# Substitutions in a minibinder against a Single Cache domain-containing protein

The target was a Single Cache domain-containing protein from Campylobacterales.

Target sequence: MSNLFKFMIILLLNITFLNAESTPAQAKELVEKGVEFCKKVGVEACVEEFNKPESKFVKDDLYIWANDFDGIITAHPKKPLKGKNLYRYKDKAGNQLFKNCIEKVKTQGSGWVDYVWEHPTNGEQTLKTSFVIGIGKDQLIGAGVYK

Starting binder sequence: QEEEFEGLTEEELFEKAAEELLEMVEINFPEEDEEILEDIVEVLIDQVLYYFRIELQADIIDFLLDRLKEKYPDDADVFDNLRDKFRERIREQQ

The predicted pose of the binder on its target:
Amino acid sequence: MSNLFKFMIILLLNITFLNAESTPAQAKELVEKGVEFCKKVGVEACVEEFNKPESKFVKDDLYIWANDFDGIITAHPKKPLKGKNLYRYKDKAGNQLFKNCIEKVKTQGSGWVDYVWEHPTNGEQTLKTSFVIGIGKDQLIGAGVYK
Amino acid sequence: QEEEFEGLTEEELFEKAAEELLEMVEINFPEEDEEILEDIVEVLIDQVLYYFRIELQADIIDFLLDRLKEKYPDDADVFDNLRDKFRERIREQQ
Repeated sequence: MSNLFKFMIILLLNITFLNAESTPAQAKELVEKGVEFCKKVGVEACVEEFNKPESKFVKDDLYIWANDFDGIITAHPKKPLKGKNLYRYKDKAGNQLFKNCIEKVKTQGSGWVDYVWEHPTNGEQTLKTSFVIGIGKDQLIGAGVYK
Repeated sequence: QEEEFEGLTEEELFEKAAEELLEMVEINFPEEDEEILEDIVEVLIDQVLYYFRIELQADIIDFLLDRLKEKYPDDADVFDNLRDKFRERIREQQ
């Protein structure tokens, strides 16, 4: 780990970032509430809400993200990813995480997908698992927890 | 704090960031589509920027994109487009 990464970890030692860790059950519940919201307001409106940095579906490290079945990001409240085609994106471990999410939803309707992603508190590439589920005709939403 | 970054100068931090970026770009390098390359490299640069203060971001962005142009000269237009995108983003944040 570089000295820059060590410095960031040291700065975080005096905070209780572990108190903000979400559970898999909380992530799945958030996604299920997201689906209910989409049924109420429609897919376009719910995805717009999920994309807001101050979305009511954002709680510390837990948030809803979305992409369509072409791999184009349609919502991400933590990074300016909307509109980017990440279908072929490989995480640090070599997983094509967005492709894998699309395949999970197309074959099973919903489920868990493992990958590596930036932790919102410390910026480190961290093991993550997300519950994903389809919304509308050709999109999915997900929310994940870090290990 | 920043004074506790032992043994690393600004130049050394820039070089380390470039090394990490080039590794991830090689892992992700698509053969087929410049638009997909641009989107992926943008994400990778954003991941590197997390480790740099706002005051250094314009400098580190230029440094990283210059190194990418050196390694992948055939894709220089992709990296020039990204430079314009990041310069606009930084302008909007000020």

All structures and binding outcomes described here were computed rather than measured.

## 1. Ile40Leu

Predicted binding by the Ile40Leu variant trailed that of its parent, the starting design. The substitution moved a side-chain branch in the binder's helix 2. Neither design could be placed reliably on the target, so contacts offered no explanation.

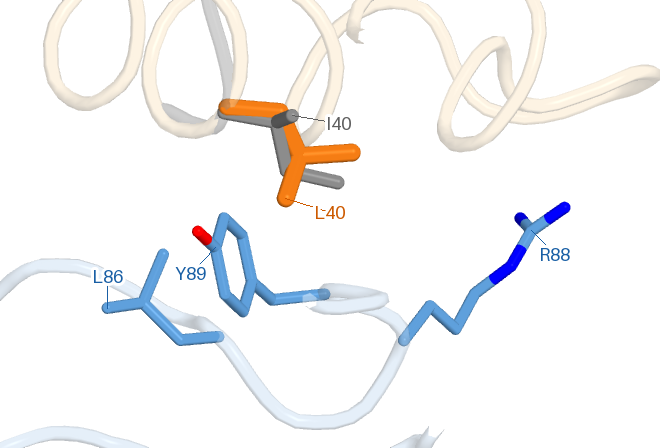
Ile40Leu near target Leu86, Arg88 and Tyr89, with the old side chain gray, the new one orange and target residues blue. Throughout, dashed lines are the polar contacts of just the one model drawn; the text counts only contacts that most of the models share.

## 2. Ile36Glu/Val43Lys

Ile36Glu/Val43Lys moved predicted binding downward. Charges replaced hydrophobic side chains in a binder loop and in helix 2, but the binding mode remained uncertain, and neither substitution could be singled out.

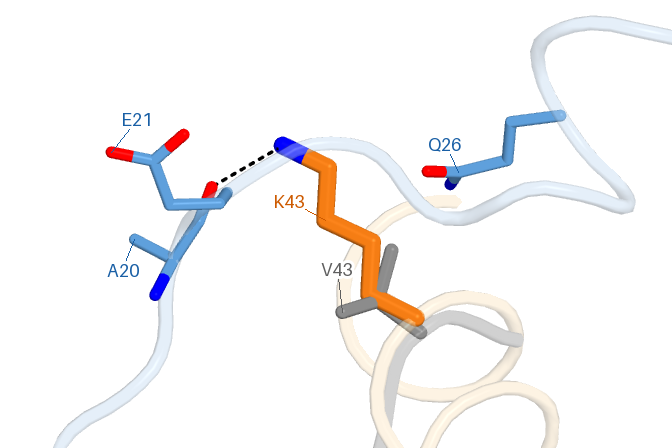
Val43Lys near target Ala20, Glu21 and Gln26, with the parent overlaid on the new pose.

## 3. Leu37Asp

The Leu37Asp variant was predicted to bind far better and became the parent. The binder now had a defined position on the target, with Asp37, in a loop, grazing target Asn85. So light a contact hardly explained the gain. Aspartate may have favored a useful loop shape, or suited the nearby lysine- and arginine-rich target surface.

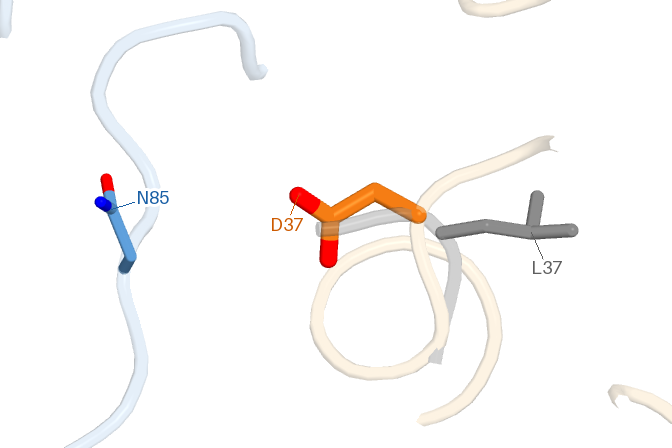
Leu37Asp beside target Asn85.

## 4. Asp39Glu/Leu44Phe

Grafting Asp39Glu/Leu44Phe onto the parent loosened its predicted grip. In helix 2, Glu39 kept the aspartate's packing against target Lys84 and its hydrogen bond to the backbone of target Asn85. Phe44 lay against target Tyr89, which leucine had only brushed. However, binder Gln47 lost its hydrogen bond to that tyrosine, and binder Tyr50 stopped packing against target Asn122. The added bulk may have displaced these neighbors.

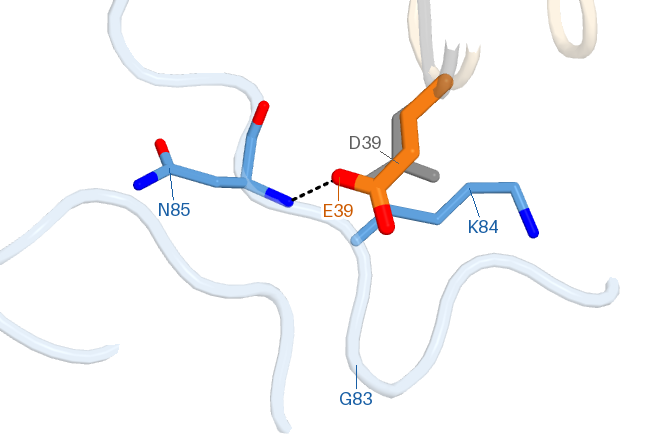
Asp39Glu near target Gly83, Lys84 and Asn85, with the parent overlaid on the new pose.

## 5. Asn28Gln

The Asn28Gln variant performed worse than the parent in the predictions. Both amides, in helix 1, rested against target Lys90 and hydrogen-bonded to its backbone, but binder Met24 lost contact with target Asp91. The extra methylene perhaps preserved the bond at the expense of the neighboring fit.

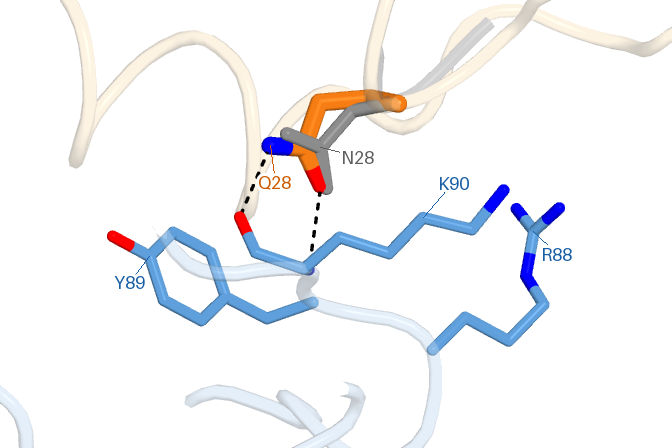
Asn28Gln near target Arg88, Tyr89 and Lys90.

## 6. Ile27Val

With Ile27Val, predicted affinity was conserved. Either side chain, projecting from helix 1, leaned against target Lys90, suggesting that isoleucine's additional carbon contributed little. The parent kept Ile27.

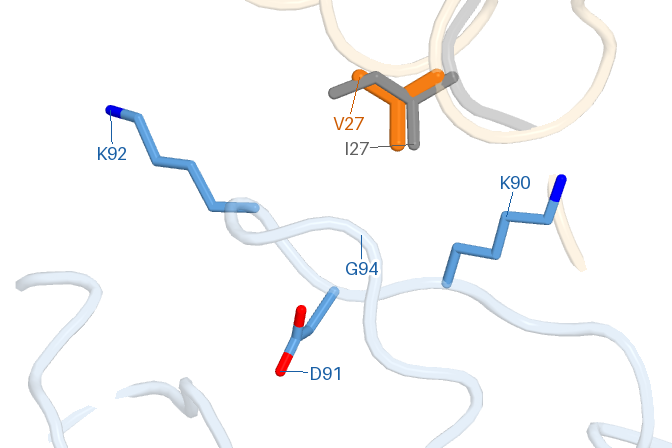
Ile27Val near target Lys90, Asp91, Lys92 and Gly94.

## 7. Asp37Asn/Leu44Met

Modelled binding by the Asp37Asn/Leu44Met variant fell below the parent's. As before, binder position 37 only skimmed target Asn85, and position 44 target Tyr89, so the contacts did not explain the decline. Either the lost charge or the more flexible methionine could have been responsible.

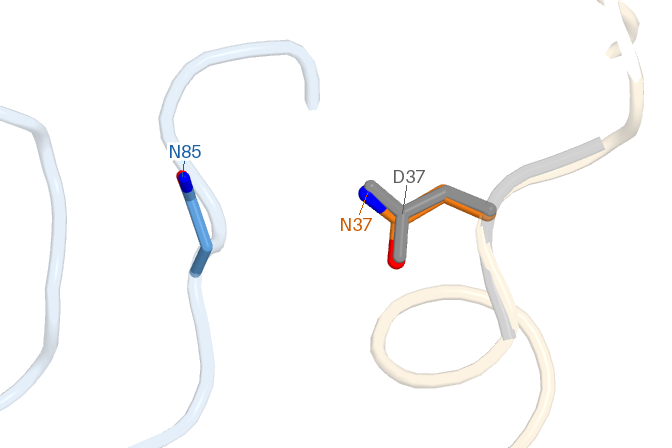
Asp37Asn beside target Asn85.

## 8. Asn28Met

Asn28Met sent predicted binding sharply downward. Methionine lay against target Tyr89 and Lys90 but could not replace asparagine's hydrogen bond to the Lys90 backbone. The binder shifted, and its Met24 again left target Asp91. Hydrophobic contact seemed a poor substitute for a short, well-placed amide.

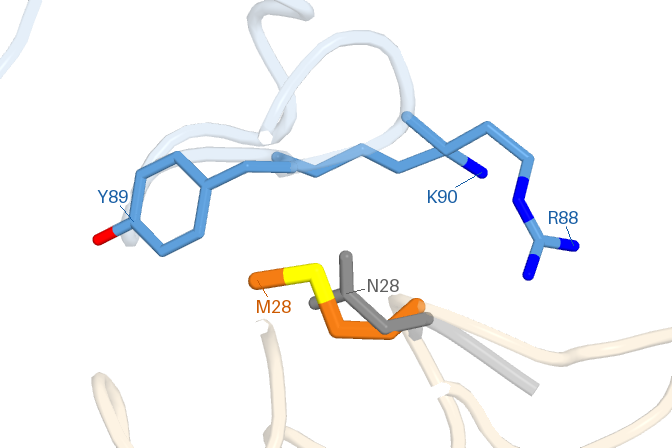
Asn28Met near target Arg88, Tyr89 and Lys90, with the parent overlaid on the new pose.

## 9. Asn28Gly/Glu42Tyr

The Asn28Gly/Glu42Tyr variant was expected to bind far worse. Gly28 made no lasting target contact, while Tyr42, in helix 2, exchanged glutamate's salt bridge with target Lys84 for packing against Leu81 and Lys84.

The binder moved: its Met24 and Ile27 lost their hold on target residues 90–92, and its Val43 met target Tyr89. Binder Asp46 formed a salt bridge with target Lys79 but also approached the like-charged Glu118. The release of helix 1 was consistent with Asn28 acting as an anchor, although the substitutions' effects could not be separated.

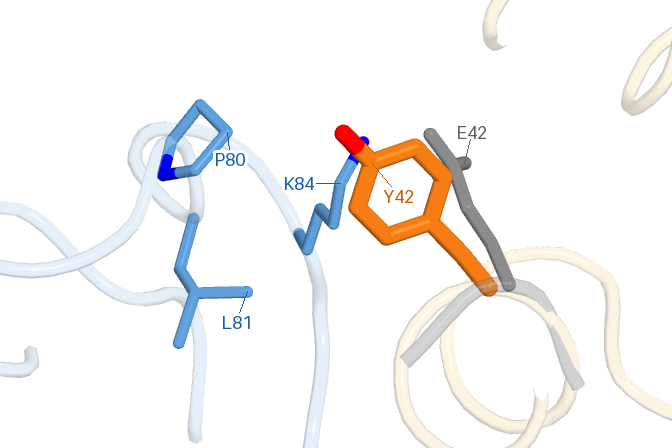
Glu42Tyr near target Pro80, Leu81 and Lys84.

## 10. Asp39Leu

Adding Asp39Leu to the parent greatly weakened its predicted hold. Leucine still met target Lys84 but could not form aspartate's hydrogen bond to the backbone of target Asn85. The lost bond, a bulky nonpolar group at a polar site, or both might have accounted for the cost.

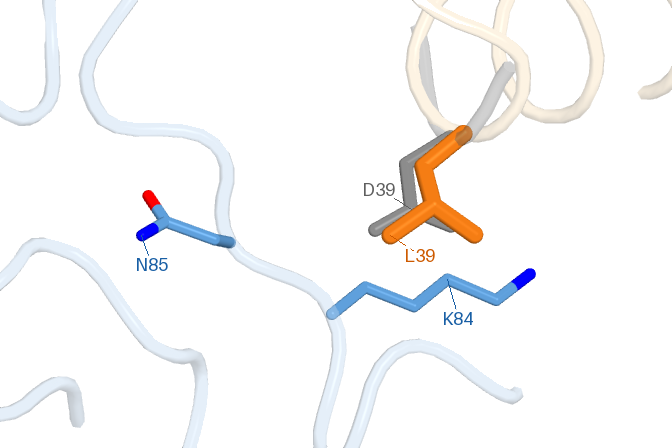
Asp39Leu near target Lys84 and Asn85, with the parent overlaid on the new pose.

## 11. Glu42Leu

The Glu42Leu variant performed on par with the parent in the predictions. Leucine gave up the salt bridge with target Lys84 but remained against that residue. The ion pair thus appeared dispensable, perhaps because lysine's long aliphatic stem also accepts a hydrophobic partner. The parent kept Glu42.

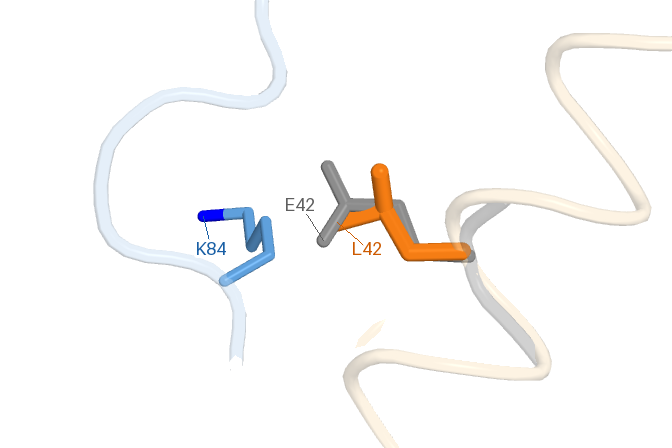
Glu42Leu beside target Lys84.

## 12. Met24Arg/Tyr50Phe

Met24Arg/Tyr50Phe improved predicted affinity, and this variant became the parent. In helix 1, Met24 had rested against target Asp91 and Lys92. Arg24 kept the Lys92 contact and added a hydrogen bond to target Tyr89.

In helix 2, Phe50 lacked the hydroxyl through which tyrosine had bonded to the backbone of target Thr121 and Asn122, yet its ring stayed against Asn122 and Gly123. Arginine's new bond was a plausible source of the gain, but neither substitution was tested alone.

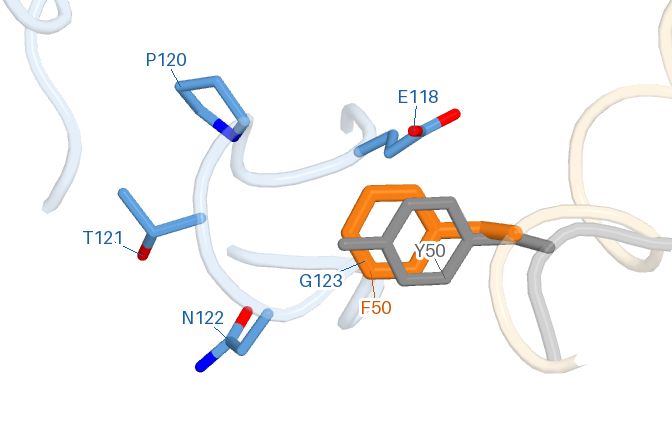
Tyr50Phe near target Glu118, Pro120, Thr121, Asn122 and Gly123.

## 13. Gln1Tyr/Phe50His

Predicted binding by the Gln1Tyr/Phe50His variant lagged far behind the parent's. At the binder's N-terminus, tyrosine lost glutamine's faint contact with target Lys92. His50 stayed against target Gly123 and hydrogen-bonded to Glu124, but no longer covered Asn122. Binder Tyr51 also switched its hydrogen bond from the target's Gly123 backbone to Glu124. The smaller, more polar ring may have fitted this turn poorly, though Tyr1 could have contributed.

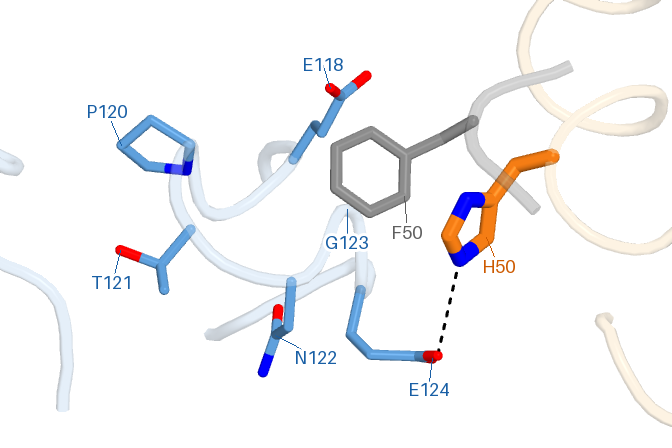
Phe50His near target Asn122, Gly123 and Glu124.

## 14. Gln1Arg

Gln1Arg moved predicted binding in neither direction, and the parent kept Gln1. Arginine found no persistent partner, so glutamine's fleeting contact with target Lys92 seemed unimportant. This pointed toward His50 as the likelier problem in the preceding variant, without proving it.

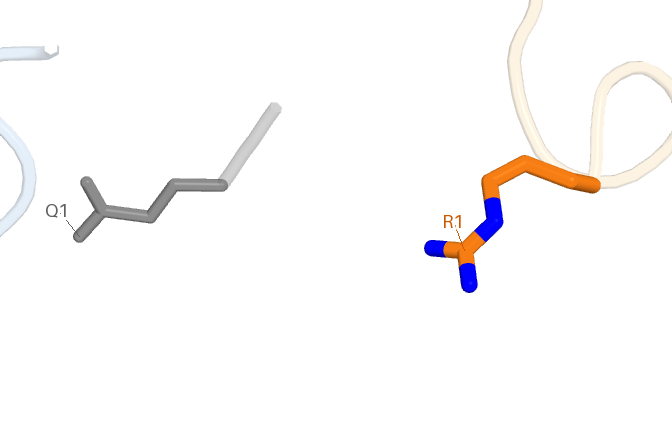
Gln1Arg, with the parent overlaid on the new pose and no target residue near enough to show.

## 15. Gln47Asn

The Gln47Asn variant was predicted to bind worse. From helix 2, glutamine had hydrogen-bonded to target Tyr89, whereas asparagine made only glancing contacts with target Lys79, Tyr89, Glu118 and Gln125. Binder Arg24 gained a hydrogen bond to the backbone of target Lys90, but this did not compensate. The amide apparently needed glutamine's reach.

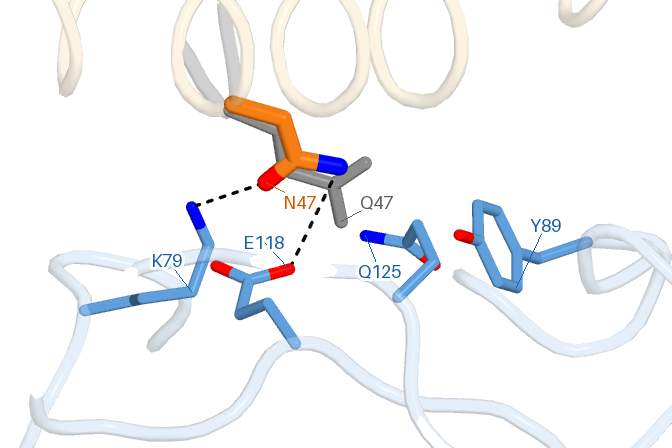
Gln47Asn near target Lys79, Tyr89, Glu118 and Gln125, with the parent overlaid on the new pose.

## 16. Asp39Ala

Grafting Asp39Ala onto the parent left its predicted grip essentially unchanged, and Asp39 was retained. Like leucine, alanine touched target Lys84 without bonding to the backbone of target Asn85. The missing hydrogen bond was therefore unlikely to explain the Asp39Leu result, and hydrophobic bulk became the better explanation, although the two variants had different parents.

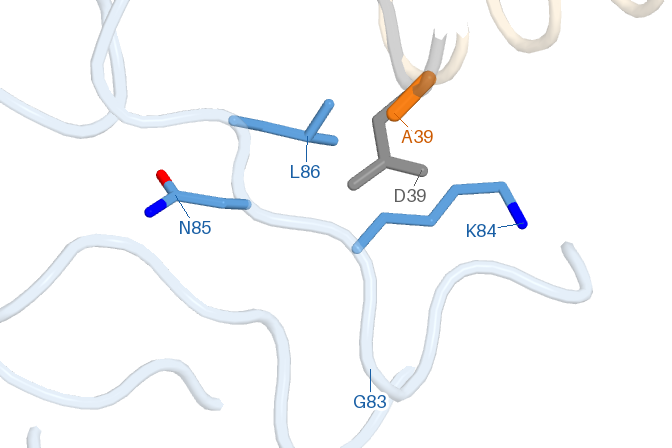
Asp39Ala near target Gly83, Lys84, Asn85 and Leu86.

## 17. Ile40Val/Glu42Lys

The Ile40Val/Glu42Lys variant performed far worse than the parent in the predictions. Ile40 had nestled against target Arg88 and Tyr89, whereas the shorter valine only grazed Asn85. Lys42 still touched target Lys84, but with a like charge in place of the salt bridge. Binder Arg24 lost target Tyr89 and Lys92, while binder Tyr51 gained packing against target Gly123. Since Glu42Leu had been tolerated, repulsion, poorer packing at position 40, or both were likelier causes than the missing salt bridge.

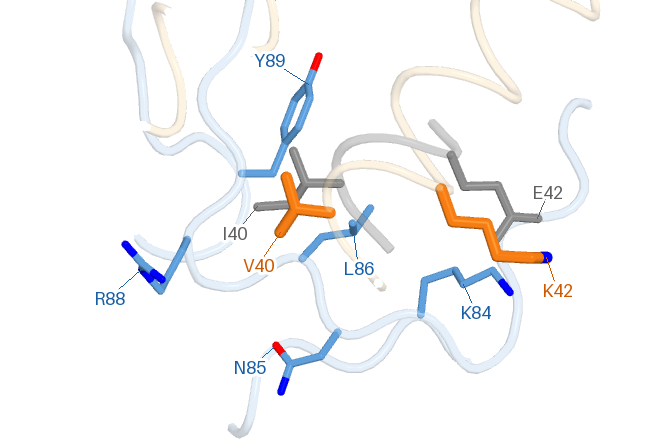
Ile40Val/Glu42Lys near target Lys84, Asn85, Leu86, Arg88 and Tyr89.

## 18. Asn28Glu

With Asn28Glu, predicted affinity was severely compromised. Glutamate lost asparagine's packing and backbone hydrogen bond at target Lys90, and binder Ile27 also came away from that lysine. Asparagine's amide can donate a hydrogen bond to a backbone carbonyl and a carboxylate cannot, which may explain why an opposite charge did not help.

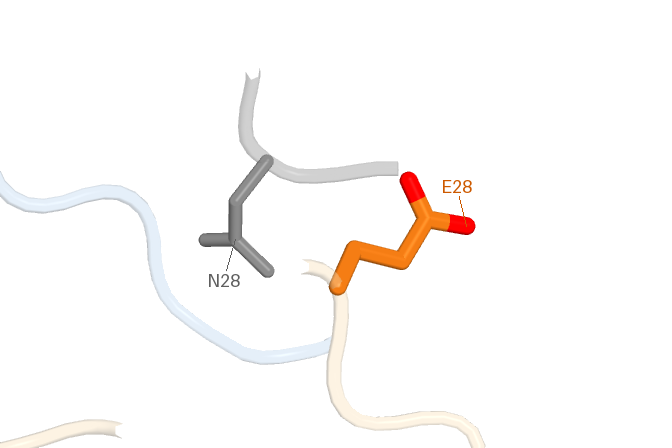
Asn28Glu, with the parent overlaid on the new pose and no target residue near enough to show.

## What the predictions favored against this target

The best design was variant 12, carrying Met24Arg/Leu37Asp/Tyr50Phe. It had a confidently modelled interface and was predicted to bind far better than the starting design.

Final binder sequence: QEEEFEGLTEEELFEKAAEELLERVEINFPEEDEEIDEDIVEVLIDQVLFYFRIELQADIIDFLLDRLKEKYPDDADVFDNLRDKFRERIREQQ

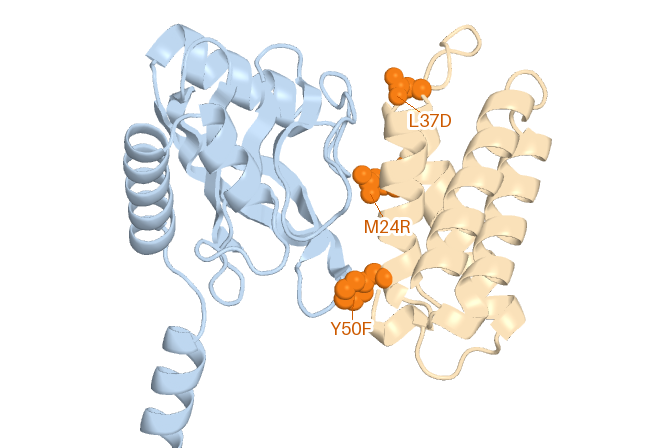
The final complex, with the target pale blue, the binder pale orange and the substituted side chains as orange spheres.

The predictions favored a binder that held the target's Lys84–Lys92 loop with helices 1 and 2. In helix 1, position 28 called for a short amide at the backbone of target Lys90, and every variant replacing this asparagine fared worse. Position 27 accepted isoleucine or valine. Arg24 bonded to target Tyr89, while binder Glu20, never varied, formed a salt bridge with target Lys92. In the following binder loop, aspartate was strongly preferred to leucine at position 37, despite little direct contact.

In helix 2, the models favored hydrophobic Ile40 against target Arg88 and Tyr89, Val43 against target Leu86, and Gln47 reaching target Tyr89, although only position 47 was tested alone in an established pose. Position 39 suited a small residue, aspartate or alanine, and position 42 accepted glutamate or leucine. Phe50 and Tyr51 supplied aromatic packing and a backbone hydrogen bond, respectively, at the target's Asn122–Gly123 turn.

The predictions argued against leucine at position 39 and a shortened amide at 47. Less certainly, because they came in paired substitutions, they disfavored replacing Leu44, putting histidine at 50, and placing lysine at 42 opposite target Lys84, which already had the like charge of binder Arg89 nearby.